# Designing a minibinder for a NUDIX hydrolase

Our target is a NUDIX family hydrolase from Bacillota.

Here is its sequence: MFRERQDIMERKVKIELTNLCLIYDEERVLVQEKVGTGYEKGLVFPGGHVEDGESLRDSVIREVKEETGLTISNPQPCGYKDWILKDGTRYLVLLYKTNQYTGKIKNSDEGRVFWLDRRDIPTANLIWNMRELMEIFETDNYSEFFCREGIDIMPDRRNLLG

And here is our starting binder: GEEAREELFELLKDLKKELQEFLEENDEEDVIGKDIVDNFKLESPRFKVVGVMILRSAEADGELVAFVDVRNKKTGEIKTHQVYL

Folding the sequences together gives this model.
Amino acid sequence: MFRERQDIMERKVKIELTNLCLIYDEERVLVQEKVGTGYEKGLVFPGGHVEDGESLRDSVIREVKEETGLTISNPQPCGYKDWILKDGTRYLVLLYKTNQYTGKIKNSDEGRVFWLDRRDIPTANLIWNMRELMEIFETDNYSEFFCREGIDIMPDRRNLLG
Amino acid sequence: GEEAREELFELLKDLKKELQEFLEENDEEDVIGKDIVDNFKLESPRFKVVGVMILRSAEADGELVAFVDVRNKKTGEIKTHQVYL
């Protein structure tokens, strides 16, 4: 009989655990403008890291409040974006959506949060695969965006998994 | 369609291997933010790599990502893809 103690320790995997929330209504989605150099400049949905000791739900509510000023309720889990980092760590993005929000958007001189018209989604400068993630947020066809081999062909449906 | 996407995926996979080797031979600080495409001669029947820039990804907390510009040989269209290193 093999000893199980080392097997139990080997079952732990390193995860960088984050979230992302689509805040929406019939006409629009809430985006955040990221400032960066060249390819890293563009629009994303709000989110951030899950902190020690907080529930996954509380984390996304907190991140949305911190990033946008809005208080959300009823965030619905809808899937994942993930890939494997060079050191073997899984970078995991928990995907949520909600149409229940209150409060006022906060603006800053270094970046802004604003409502993007849904009709502009196909042409907006969305980065970090936000356009592809709409397939997970708004259909029942997919539950994961897995960046196979660390390669992200844009646009490409191959990373979308059911 | 599907054959073209698989061809592009394999091209980028080959480039990833060359980029990883390139980074073993060069300091990251000397290559980050520069177009380094001239160090690579990768193409396929449908596609040619025409730009390569390595950045520290804001999404992935500073992990290295290559932004790769690829020209479609028939249409001339250039699209940018991402390769995590």

Every structure and outcome we discuss is computed, and none is measured in an experiment.

## The binder's first helix

We begin with F9E, F67N and L85K. This variant should bind the target far less tightly than the starting design, our first incumbent. Binder Phe9 ordinarily lies against target Arg148, Glu149, Ile151 and Ile153, and binder Phe67 against target Tyr39 and Glu40, while binder Leu85 only grazes target Lys86. The variant cannot be placed reliably, and we cannot single out a culprit.

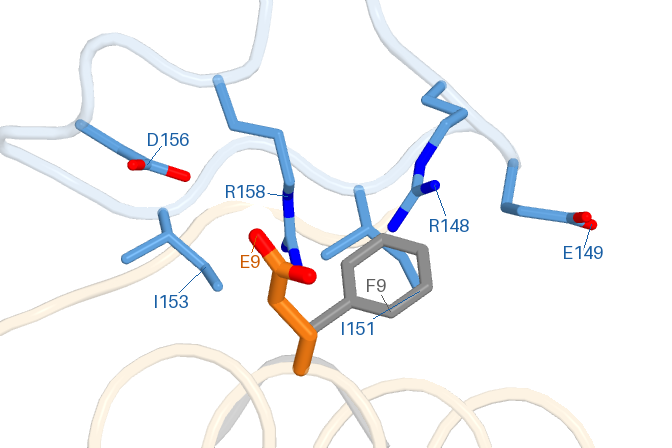
F9E is overlaid on the earlier pose near target Arg148, Glu149, Ile151 and Ile153, with the old side chain gray, the new one orange and target residues blue. In every panel, a dashed line is a polar contact in that particular model; some don't hold up in repeat predictions, and the text doesn't count them.

Now take F9L alone. For binding to the target, it is predicted to be detrimental. Leucine is still hydrophobic, yet no dependable pose emerges. We might infer that this patch needs the reach and broad face of a ring.

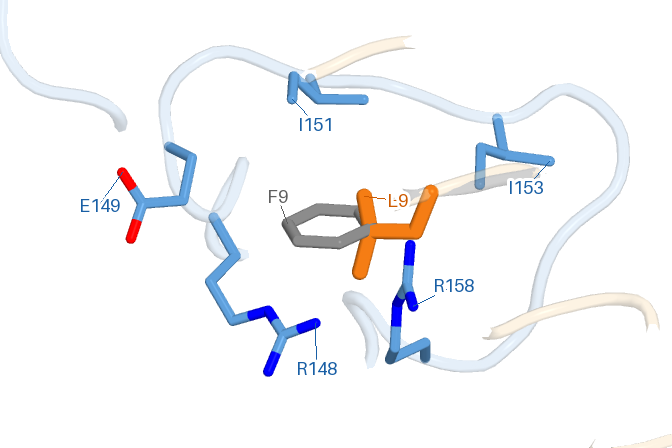
F9L is overlaid on the earlier pose beside target Arg148, Glu149, Ile151 and Ile153.

What about F9T? The binder bearing it is predicted to underperform the incumbent. Small, polar threonine only brushes target Ile153 and Arg158, apparently leaving the ring's patch uncovered. Binder Glu6 also loses its salt bridge to target Arg158, so we stay with the starting design.

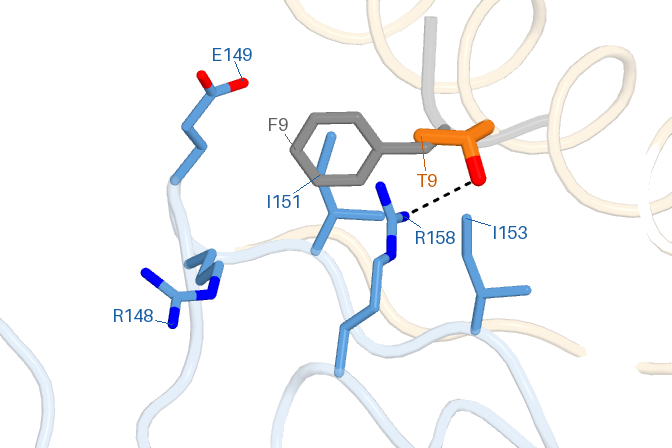
F9T appears with target Ile151, Ile153 and Arg158.

## The strands facing target Tyr39

Next comes F67V, on the binder's second strand. With this change, we expect the binder to hold the target much more strongly. Valine keeps phenylalanine's contact with target Tyr39 and gives up Glu40. Farther away, binder Arg5 meets target Ile153, binder Glu6 switches its salt bridge to target Arg148, and binder His81 trades target Met154 for a hydrogen bond to Asp152. The local contacts do not explain the gain, which may reflect the whole binder settling differently. This is our new incumbent.

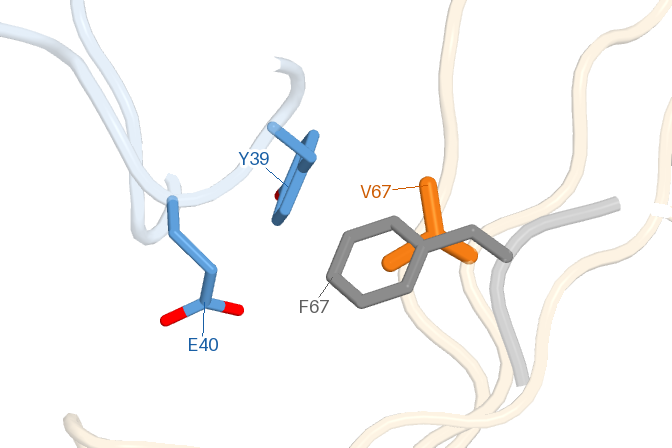
F67V appears beside target Tyr39 and Glu40.

On the first strand, we try L55Q. This variant should bind about as well as the incumbent. Like leucine, glutamine rests against target Tyr39 and Glu40, and it adds a hydrogen bond to the Tyr39 backbone. Perhaps that bond merely repays the cost of taking an amide out of water. We keep leucine.

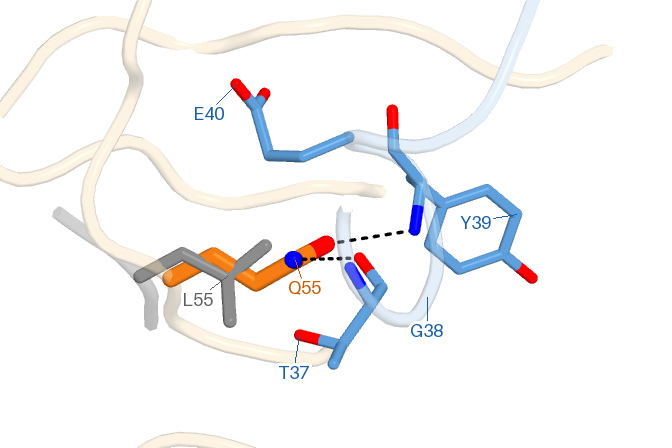
L55Q appears with target Thr37, Gly38, Tyr39 and Glu40.

## The binder's loop and its supporting helix and strands

The next round combines K13M, E59K and V83A. For predicted binding, the combination is roughly neutral. In the binder's loop, Glu59 forms a salt bridge with target Lys81 and lies against Trp83 and Trp128. Lysine loses that bridge and approaches the like charge of target Lys34, but its hydrogen bonds to the backbone of target Phe45 and Gly47 may compensate. Binder Met13 preserves the helix's contacts with target Glu149 and Ile151, while binder Ala83, on the third strand, scarcely reaches the Ile151 that valine touched. The incumbent stands.

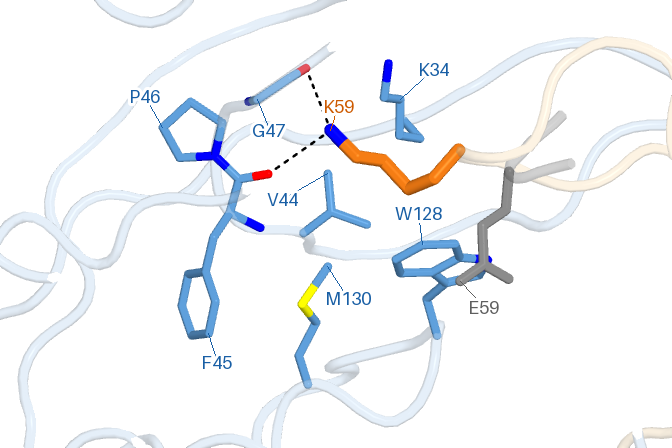
E59K appears among target Lys34, Val44, Phe45, Gly47 and Trp128.

Now consider E59W, A60L and Q82F. The binder bearing them is predicted to underperform the incumbent by a wide margin. Binder Trp59 reaches target Leu20, Val44 and Met130, and binder Leu60 leans on target Trp83 and Tyr91, which alanine only skimmed. But the Lys81 salt bridge goes, and binder Phe82, on the third strand, loses glutamine's hydrogen bond to target Asn129. The added bulk may cost more in polar pairing and fit than it returns in hydrophobic contact.

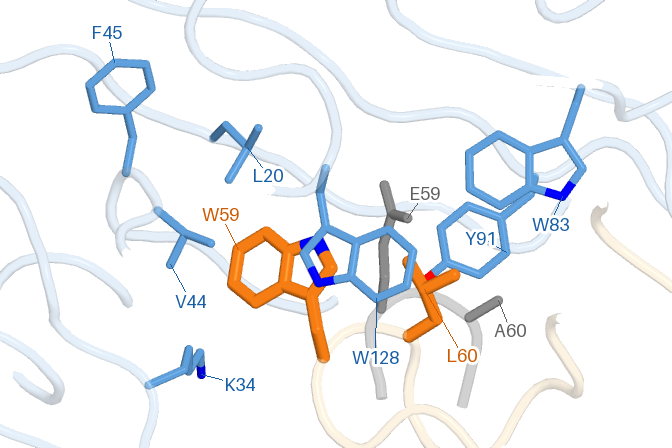
E59W and A60L appear with target Leu20, Val44, Trp83, Tyr91 and Trp128.

We return to F9L, this time with binder Val67 in place. Changed this way, the binder is expected to bind far less strongly. Phenylalanine's contacts around target Ile151 and Ile153 again give way to an uncertain pose, suggesting that the altered strand does not free the helix from needing its ring.

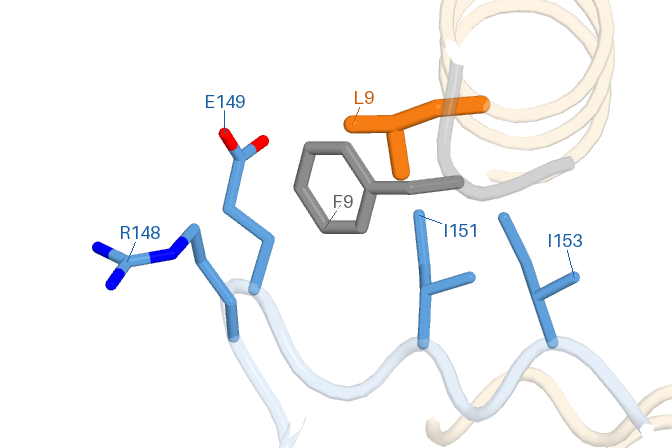
F9L appears with target Arg148, Glu149, Ile151 and Ile153.

Then come E6N, E59D and V83K. This variant should bind far less tightly than the incumbent. Without a trustworthy pose, we reason from the old contacts. Asparagine removes the charge that paired with target Arg148, aspartate shortens the reach toward target Lys81, and lysine puts a charge where valine met target Ile151. Any of these could contribute.

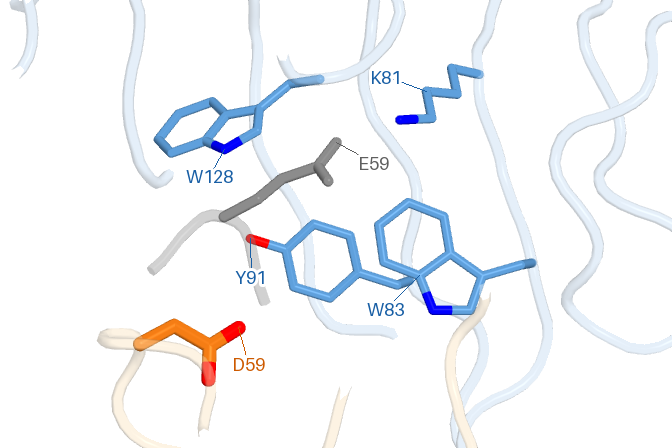
E59D is overlaid on the earlier pose near target Lys81, Trp83, Tyr91 and Trp128.

Our next round brings A58Q, D61P and V67Y. For binding, this set is predicted to be beneficial. Binder Gln58 keeps alanine's contact with target Trp128 and hydrogen bonds to the side chain and backbone of target Glu40. Binder Tyr67 retains target Tyr39 and also hydrogen bonds to Glu40, which the side chains of valine and phenylalanine cannot do. So a ring can fit here after all.

Meanwhile, binder Pro61 gives up aspartate's hydrogen bond to target His49, but removes a negative charge near target Glu16 and may stiffen the loop. We cannot divide the credit, and all three changes pass into the new incumbent.

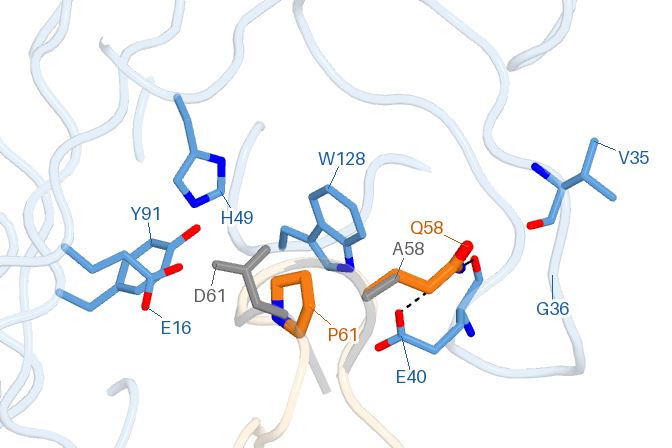
A58Q and D61P appear with target Glu16, Glu40, His49 and Trp128.

From there, we try F9E, L55Y and Q58Y. The binder bearing these is predicted to fall far short of the incumbent, and its placement is unresolved. Glutamate puts a charge where binder Phe9 met target Glu149 and Ile151. The tyrosines add bulk near target Glu40, one replacing the glutamine that hydrogen bonded to it. Repulsion and crowding are both plausible.

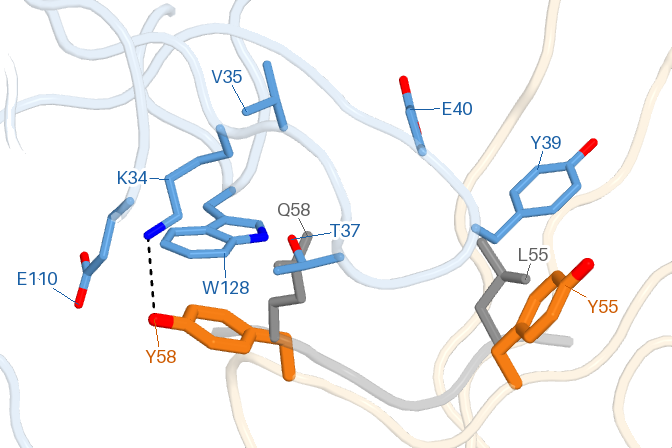
Q58Y and L55Y are overlaid on the earlier pose near target Tyr39, Glu40 and Trp128.

## Around target Ile153 and Tyr39

Next we have E6D, F9L and E63K. With these changes, we expect the binder to hold the target much less strongly. Binder Asp6 pairs with target Arg158 instead of Arg148, and binder Leu9 touches target Ile151 and Ile153 but loses Arg148 and Glu149. In the loop, binder Lys63 meets target Leu85 as glutamate did. Its earlier showings make F9L the natural suspect, although its companions may matter.

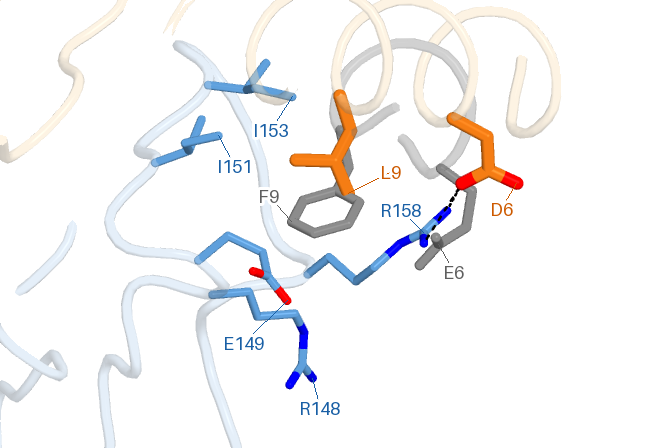
F9L and E6D appear with target Arg148, Glu149, Ile151, Ile153 and Arg158.

What about R5K, D69S and Q82N? This variant should bind about as well as the incumbent. Like arginine, binder Lys5 touches target Ile153 and hydrogen bonds to the Met154 backbone. Binder Ser69, on the second strand, loses aspartate's hydrogen bond to target Tyr39. Binder Asn82 loses those to target Trp128 and Asn129 but keeps its backbone pairing with Asp152, which may matter more. We keep the incumbent.

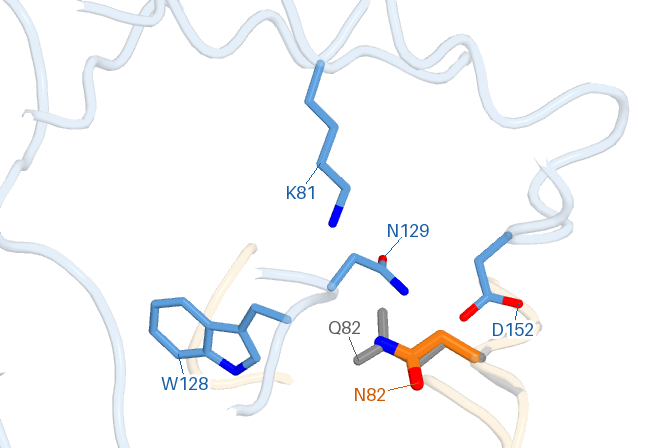
Q82N appears with target Lys81, Trp128, Asn129 and Asp152.

Near the start of the helix, we try E2L. For binding, it is predicted to be about neutral. Leucine stays against target Asp156 and removes glutamate's like charge. Perhaps water already screens that repulsion, leaving little to gain. The change is not carried forward.

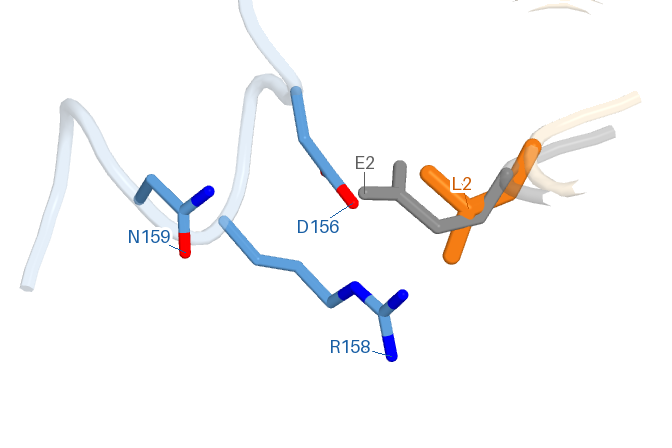
E2L appears beside target Asp156, Arg158 and Asn159.

Now take L8V, L12E and L55Y. The binder bearing them is predicted to underperform the incumbent badly, and no reliable pose emerges. In the incumbent's helix, Leu8 touches target Ile153, and Leu12 touches target Ile151 and Ile153. Shortening one and charging the other could spoil that hydrophobic seam, while binder Tyr55 might crowd target Tyr39 and Glu40.

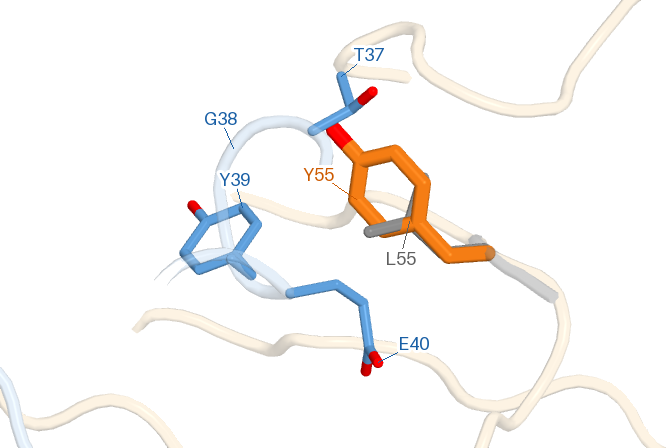
L55Y is overlaid on the earlier pose beside target Thr37, Gly38, Tyr39 and Glu40.

## The whole interface

Our best design carries A58Q, D61P and F67Y, the last reached by way of valine. It is predicted to bind far more tightly than the start.

Here is its sequence: GEEAREELFELLKDLKKELQEFLEENDEEDVIGKDIVDNFKLESPRFKVVGVMILRSQEAPGELVAYVDVRNKKTGEIKTHQVYL

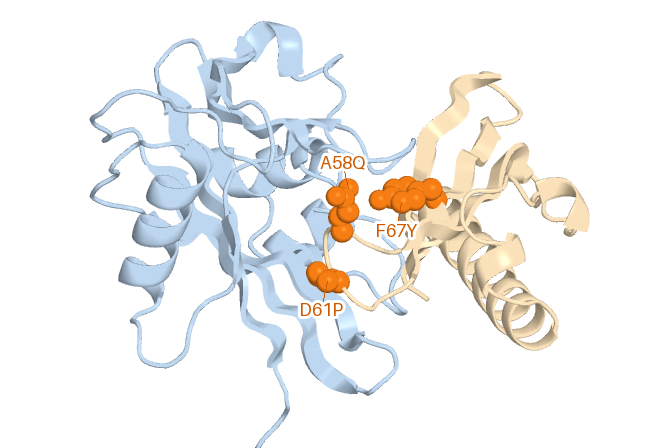
The final complex shows the target in pale blue and the binder in pale orange, with side chains that differ from the start as orange spheres.

So what does this target want? The predictions favor a hydrophobic helix face against target Ile151 and Ile153. The case is clearest for binder Phe9, where leucine and threonine both fall short, and less direct for binder Leu8 and Leu12. Around target Tyr39 and Glu40, they favor leucine or glutamine at binder position 55 and valine over phenylalanine at 67. Better still is the hydrogen-bonding pair of Tyr67 and Gln58, accompanied by Pro61.

The favored design also pairs the backbone of binder Gln82 and Tyr84 with target Asp152 and Gly150, and sets binder Glu59 against target Lys81, although lysine is tolerated at 59 in one combination. On the weaker evidence of combined changes, the predictions favor keeping charge away from binder positions 9, 12 and 83, and avoiding added hydrophobic bulk at 55, 58, 59, 60 and 82.